The target is the plastocyanin-like domain of outer membrane protein H.8 from Neisseria meningitidis serogroup B.

Target sequence: GNCAATVESNDNMQFNTKDIQVSKACKEFTITLKHTGTQPKASMGHNLVIAKAEDMDGVFKDGVGAADTDYVKPDDARVVAHTKLIGGGEEASLTLDPAKLADGEYKFACTFPGHGALMNGKVTLVD

Starting binder: NEEAEKIIKILERMMLIVSKMMFIVELLYYKVKDEGGDKEEVDEISEELIKILLFIYQILKKAKKENQ

The two are predicted to dock like this:
Amino acid sequence: GNCAATVESNDNMQFNTKDIQVSKACKEFTITLKHTGTQPKASMGHNLVIAKAEDMDGVFKDGVGAADTDYVKPDDARVVAHTKLIGGGEEASLTLDPAKLADGEYKFACTFPGHGALMNGKVTLVD
Amino acid sequence: NEEAEKIIKILERMMLIVSKMMFIVELLYYKVKDEGGDKEEVDEISEELIKILLFIYQILKKAKKENQ
């Protein structure tokens, strides 16, 4: 299967999907986040952060004060992978080992303060 | 053109201000949650700020379209 996926985000505080499918056949999987809008990072910035569903609230909580590290706490052990924060017209990528998704239910979200309410979904390990 | 650019810049500044308010509300949400309080009121404020942000964005979009 394909070992890469593209996710879009926009100026309406939306991702274009609620489910990212990651093939377990891949040694390494790459997710590219695109920001299709025009608004700057400071007012409509987006990242894509992957963690277990049960850990995501803690990731948000510890990330809200972490503006200097893209709203992700440095070395947060709960975070499988994350992109940097981007603004309109930009893109960023993360890579992950699909085997790290096998031990539970994983989600993706934007950790820019306030965005997670609208900007989240599941990460599904598939064949 | 210059007047429209000034209006657009004001609207962009307003989006930044609302985003900073969303940051403050997010901090309050977790403080209330940690203390075992009722976070529903903070959630309602967060929802209103999101609505305000997206409304400003619609005005900004319209202003940019009319400037073309």

All structures and binding effects here are computed predictions, not measurements.

Problem: What happens when the binder takes the mutations Glu12 to Tyr and Ile50 to Trp?

Solution: The pair is computed to be highly unfavorable. Glu12 only grazes target Gln39, while Ile50, on the second helix, rests against target Met13. Tryptophan may be too bulky there, but the variant has no reliable placement, so its contacts are unknown.

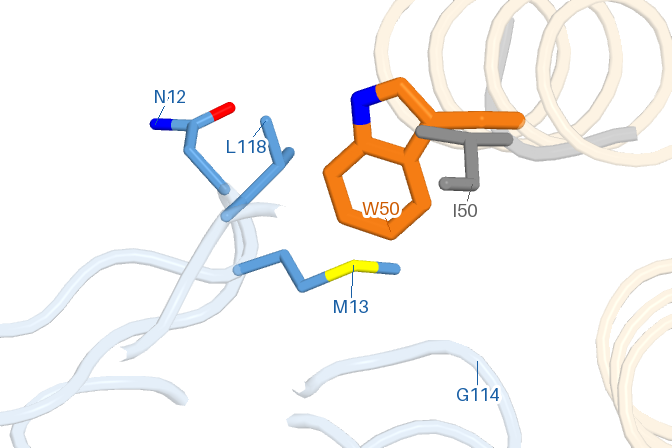
Ile50 to Trp, overlaid on the earlier pose near target Met13, with the old side chain gray, the new one orange and target residues blue. Here and below, any dashes link polar atoms that lie close in one sampled model; the discussion ignores those that don't recur across predictions.

Problem: How does the binder fare with Leu16 to Ile and Ser19 to Asn?

Solution: These are expected to hurt badly. On the first helix, Leu16 touches target Ala42, and Ser19 hydrogen-bonds to the backbone of target Ser43. Different branching or extra bulk could spoil the fit to this loop, and the binding mode becomes uncertain.

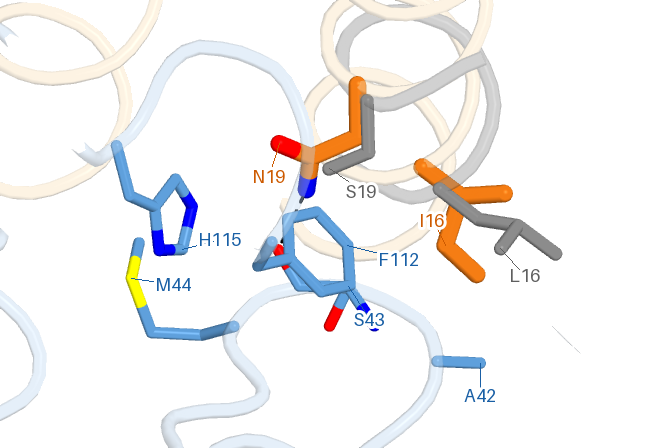
Leu16 to Ile and Ser19 to Asn, by target Ala42 and Ser43.

Problem: What about Ser19 to Val with Leu27 to Met?

Solution: The computed effect is about neutral. Val19 gives up the hydrogen bond but touches target Ser43 and Phe112, and Met27 meets target Val64 as leucine does. Binder Leu16 also gains contact with target Ser43, and binder Tyr30 a hydrogen bond to target Asp57. Gains may offset the loss, and the starting design remains the running best.

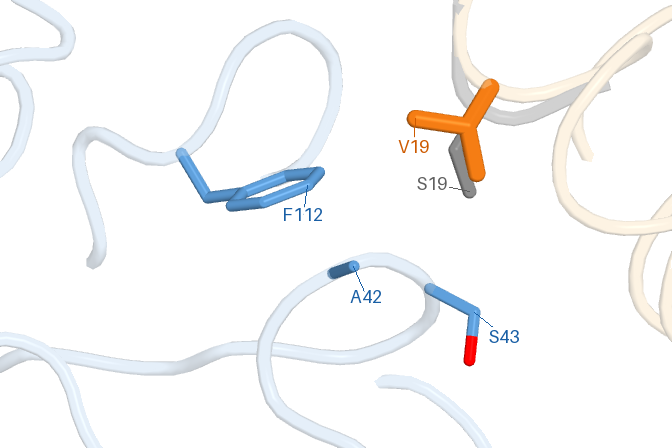
Ser19 to Val, beside target Ser43 and Phe112.

Problem: What follows from Met15 to Ser, Met22 to Ser, Glu26 to Ile and Gln58 to His?

Solution: The set is expected to hurt severely, and the binder finds no dependable position. The methionines originally cover target Gln39 and Gly114, Glu26 lies against target Val64 and Pro113, and Gln58 skims target Asn12. Two short serines probably leave gaps.

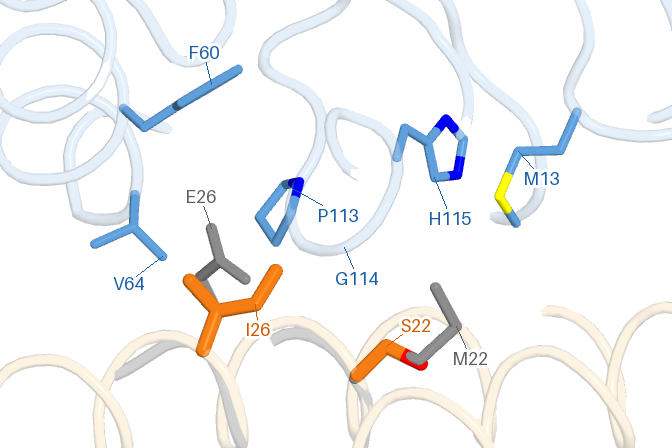
Glu26 to Ile and Met22 to Ser, overlaid on the earlier pose near target Pro113 and Gly114.

Problem: How do Met22 to Leu, Ile50 to Gln, Leu54 to Val and Leu60 to Ala play out?

Solution: They are computed to be very unfavorable. The first three original residues contact target Gly114, Met13 and Asn12, respectively, while Leu60 brushes target Gln39. Shorter or more polar replacements may erode that packing, though no trustworthy complex emerges to show it.

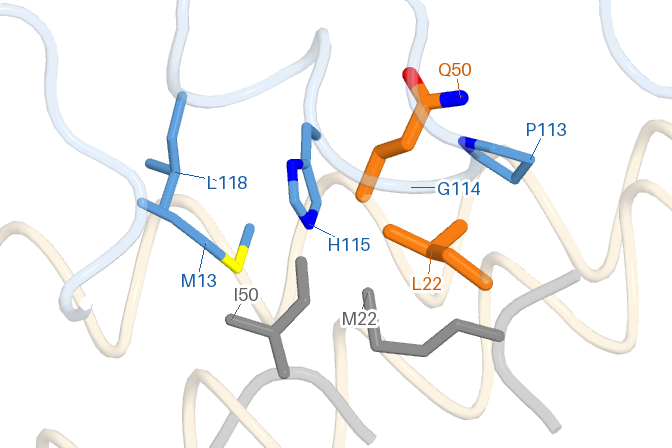
Met22 to Leu and Ile50 to Gln, near target Gly114 and Met13.

Problem: What comes of Tyr30 to Leu and Ile50 to Val?

Solution: Expect this pair to hurt greatly. Tyr30 lies against Phe60 and Lys61 on a target helix, and Ile50 against target Met13. Both replacements are smaller and may fall short of these partners. The docking becomes uncertain.

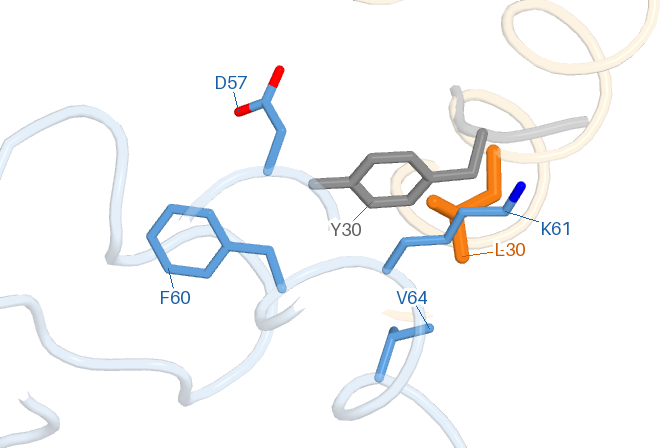
Tyr30 to Leu, overlaid on the earlier pose by target Phe60 and Lys61.

Problem: And Tyr30 to Phe with Glu47 to Lys?

Solution: This pair is computed to be favorable, and both mutations enter the running best. Phe30 drops the hydroxyl but keeps an aromatic ring against target Phe60 and Lys61, which offer a ring and a long carbon chain. Position 47 has no steady target contact before or after, so the contacts do not explain the gain.

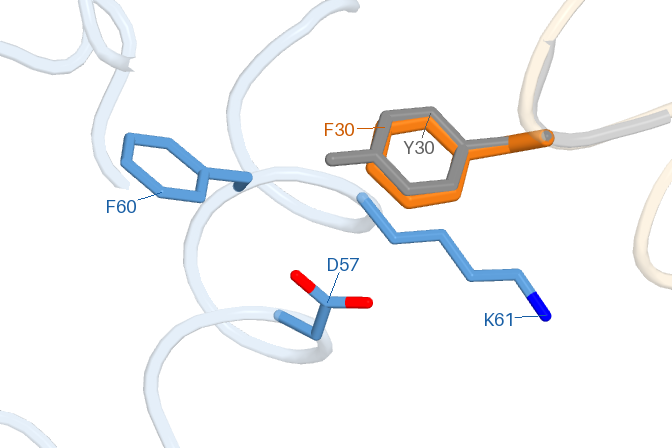
Tyr30 to Phe, beside target Phe60 and Lys61.

Problem: How does the new running best respond to Glu12 to Lys and Asp34 to Pro?

Solution: The mutations are expected to hurt sharply, leaving the placement unresolved. Glu12 is marginal at target Gln39, but Asp34 forms a salt bridge with target Lys61. Proline removes that charge and may also disturb the helix.

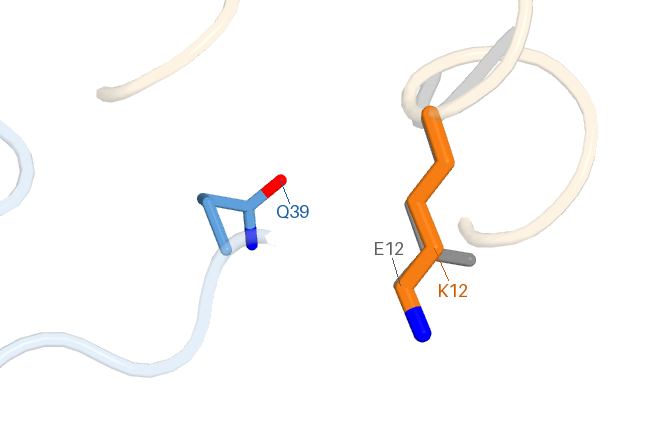
Glu12 to Lys, overlaid on the earlier pose near target Gln39.

Problem: What do Glu26 to Leu, Leu27 to Val, Lys33 to Arg and Ile50 to Leu do?

Solution: Together they are computed to be strongly unfavorable. Glu26 and Leu27 share target Val64, Lys33 pairs with target Asp57, and Ile50 meets target Met13. Only Glu26 changes chemical class, but with no credible bound structure, any of the four could be responsible.

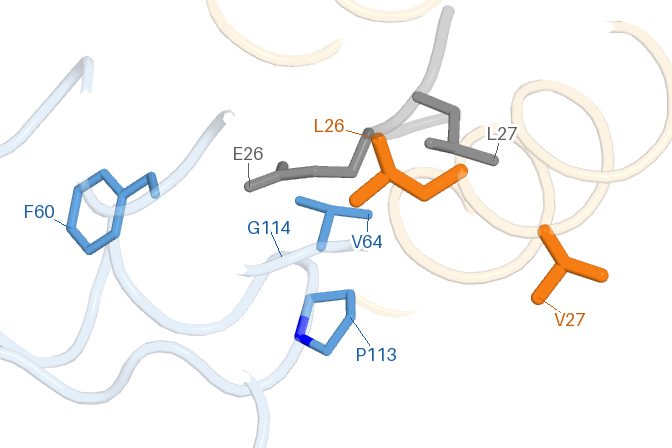
Glu26 to Leu and Leu27 to Val, near target Val64 and Pro113.

Problem: What is the effect of Leu53 to Tyr and Lys64 to Tyr?

Solution: They are expected to hurt. Leu53 touches target Met44, whereas Tyr53 also reaches target Met13 and Ser43 and hydrogen-bonds to the backbone of target Ser43 and Met44. Binder Tyr64 hydrogen-bonds to target Gln39, which the lysine hardly reaches. Binder Ser19 loses its bond to target Ser43, perhaps through competition, though the contacts do not fully explain the decline.

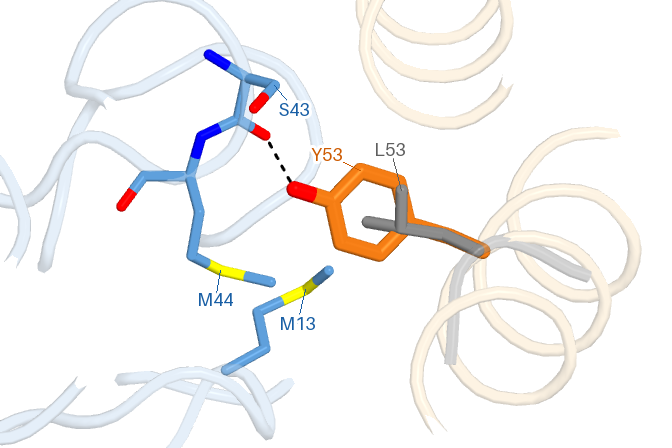
Leu53 to Tyr, among target Met13, Ser43 and Met44.

Problem: Where do Glu26 to Leu and Lys33 to Asn lead?

Solution: The computed result is very unfavorable, with no settled binding mode. Leucine changes the shape and charge presented to target Val64 and Pro113. Short, neutral asparagine cannot reproduce the salt bridge from Lys33 to target Asp57.

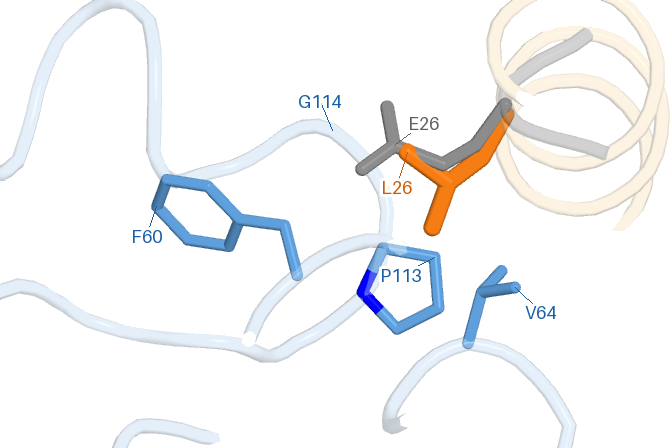
Glu26 to Leu, overlaid on the earlier pose by target Val64 and Pro113.

Problem: What if the mutations are Ser19 to Ala and Tyr29 to Lys?

Solution: This trial is expected to hurt a great deal. Ala19 loses the hydrogen bond to target Ser43 and only skims target Met13, Gln39 and Met44. Position 29 has no steady contact either way, yet binder Lys33 parts from target Asp57, and binder Tyr57 from target Asn12. These scattered losses suggest that the binder shifts.

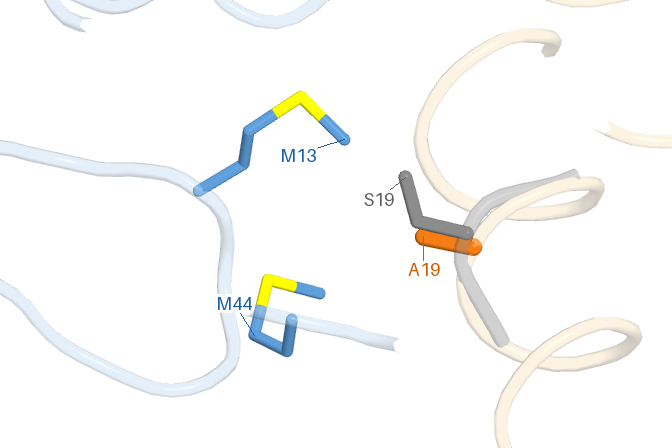
Ser19 to Ala near target Met13 and Met44, with the old binder overlaid on the new pose.

Problem: How do Phe23 to Trp and Phe30 to Asp fare?

Solution: They are computed to be unfavorable, and the binder docks differently. Phe23 lies on target Val64 and Pro113, but Trp23 meets target Gln39 and Pro40 instead. Asp30 keeps no steady contact, plausibly because a small charged group cannot replace a ring against target Phe60 and Lys61.

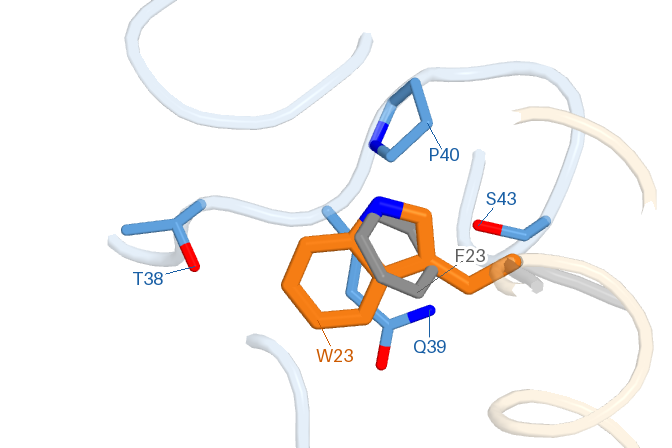
Phe23 to Trp near target Gln39 and Pro40, with the old binder overlaid on the new pose.

Problem: What results from Asp34 to Gly and Leu53 to Trp?

Solution: Both together are expected to hurt heavily. Glycine forfeits the salt bridge to target Lys61 and tends to loosen helices, while tryptophan may crowd leucine's spot on target Met44. The complex is too uncertain to say which matters.

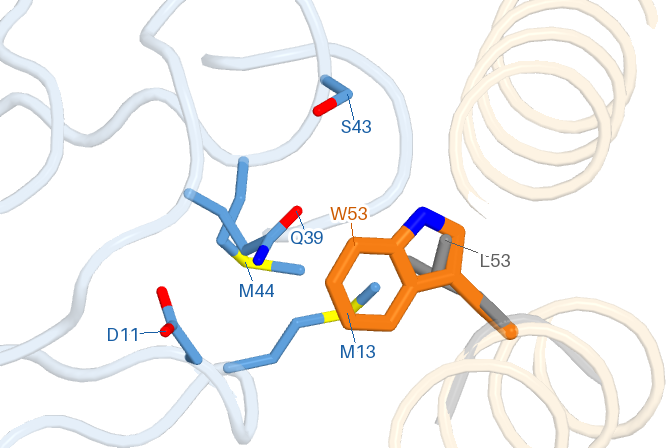
Leu53 to Trp, near target Met13 and Met44.

Problem: What about Phe23 to Leu, Phe30 to Leu, Leu53 to Gln and Leu54 to Lys?

Solution: The combination is computed to be deeply unfavorable, with no convincing placement. It removes the rings facing target Pro113 and Phe60 and puts polar groups where leucines meet target Met44 and Asn12. Hydrophobic packing probably suffers on both helices.

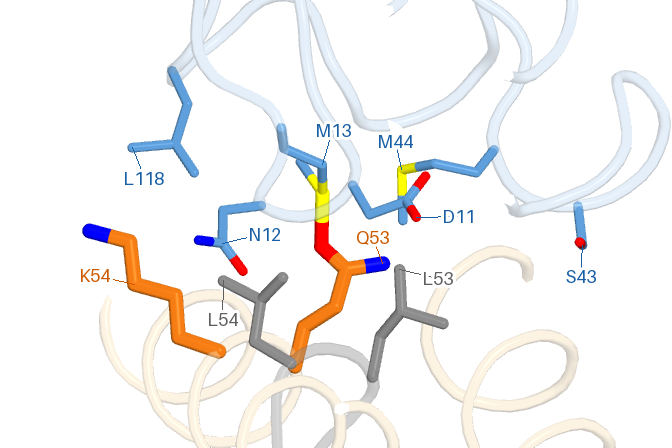
Leu53 to Gln and Leu54 to Lys, near target Met44 and Asn12.

Problem: How does the binder take Leu16 to Thr and Asp34 to Ala?

Solution: These are expected to hurt substantially, and the docking is again unclear. Threonine is shorter than the leucine that covers target Ala42 and Ser43. Alanine suits a helix, so here the concern at position 34 is the missing charge opposite target Lys61.

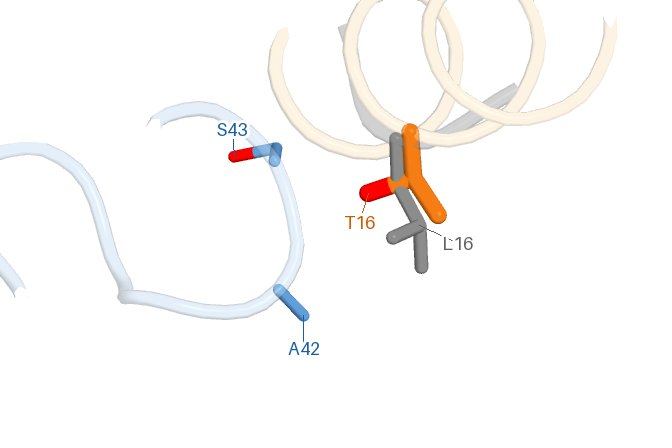
Leu16 to Thr, by target Ala42 and Ser43.

Problem: What happens with Leu16 to Asn and Ser19 to Gln?

Solution: The pair is computed to be markedly unfavorable. Gln19 keeps the backbone hydrogen bond to target Ser43, but Asn16 loses hold of target Ala42 and Ser43. Binder Met15 and Leu53 leave target Gln39 and Met44, while binder Met22 and Ile50 gain target Met13 and Leu118. Keeping the bond apparently cannot make up for the rearranged packing.

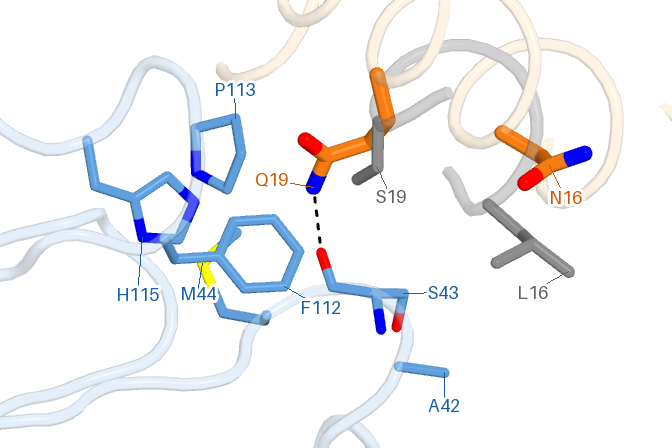
Leu16 to Asn and Ser19 to Gln, near target Ala42 and Ser43.

Problem: What comes of Ser19 to Ala, Phe23 to Thr, Glu48 to Lys and Lys61 to Leu?

Solution: These are expected to help, and all four join the running best. Ala19 trades the hydrogen bond for contact with target Phe112 while staying on target Ser43. Thr23 keeps target Pro113 but lets go of target Val64. Binder positions 48 and 61 make no steady target contact before or after. Smaller side chains may let the helix sit more snugly, but Ala19 also appears in a much poorer variant, so no single mutation earns the credit.

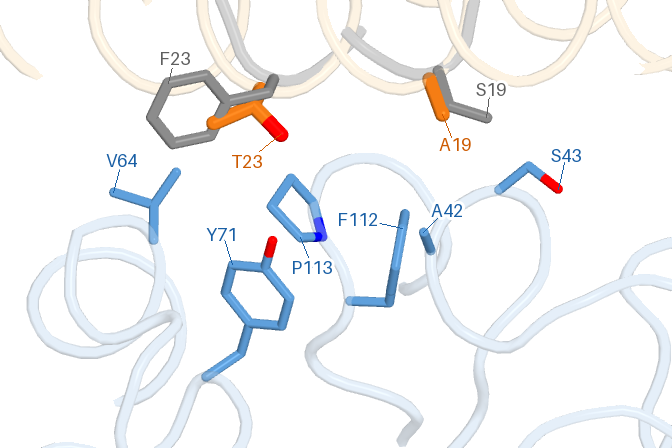
Ser19 to Ala and Phe23 to Thr, near target Ser43, Phe112 and Pro113.

Problem: How do Met15 to Gly, Glu26 to Pro, Ile50 to Val and Leu53 to Ile compare?

Solution: They are computed to be unfavorable. Gly15 leaves target Gln39, and Ile53 leaves target Met44. Pro26 stays on target Val64 and Pro113 but lacks the hydrogen bond that Glu26 makes to the backbone of target Gly114 in the running best. Val50 keeps target Met13 and adds target Gly114 and Leu118. Other contacts form, but binder Leu27 and Tyr57 lose target Val64 and Asp11, suggesting a poorer overall fit.

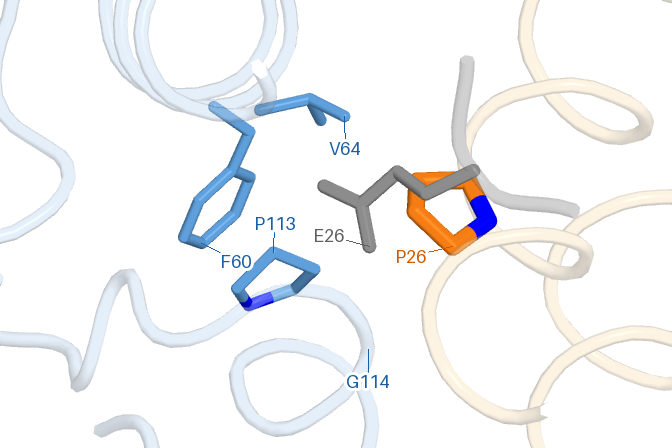
Glu26 to Pro, beside target Val64, Pro113 and Gly114.

The overall best design carries Ser19 to Ala, Phe23 to Thr, Tyr30 to Phe, Glu47 to Lys, Glu48 to Lys and Lys61 to Leu. It is predicted to improve on the start, with a confidently modelled interface.

Final binder: NEEAEKIIKILERMMLIVAKMMTIVELLYFKVKDEGGDKEEVDEISKKLIKILLFIYQILLKAKKENQ

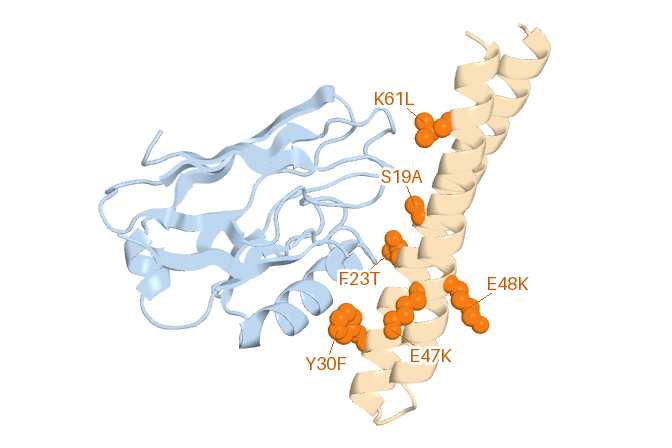
The final complex, with the target pale blue, the binder pale orange and changed side chains as orange spheres.

On the binder's first helix, the predictions favor hydrophobic Met15, Leu16, Met22 and Leu27 against target Gln39, Ala42, Gly114 and Val64, respectively. They favor small side chains at 19 and 23 in the combination tested, with the hydrogen bond at 19 dispensable. They also favor Glu26 by target Gly114, an aromatic ring at 30 against target Phe60, and salt bridges from Lys33 and Asp34 to target Asp57 and Lys61.

On the second helix, they favor medium-sized aliphatic Ile50, Leu53 and Leu54 against target Met13, Met44 and Asn12, with Tyr57 hydrogen-bonding to target Asp11. They disfavor large rings at 50 or 53, polar replacements at 16, lost salt bridges, and proline or glycine at helical contact positions. Since every trial combines mutations, these preferences remain inferences.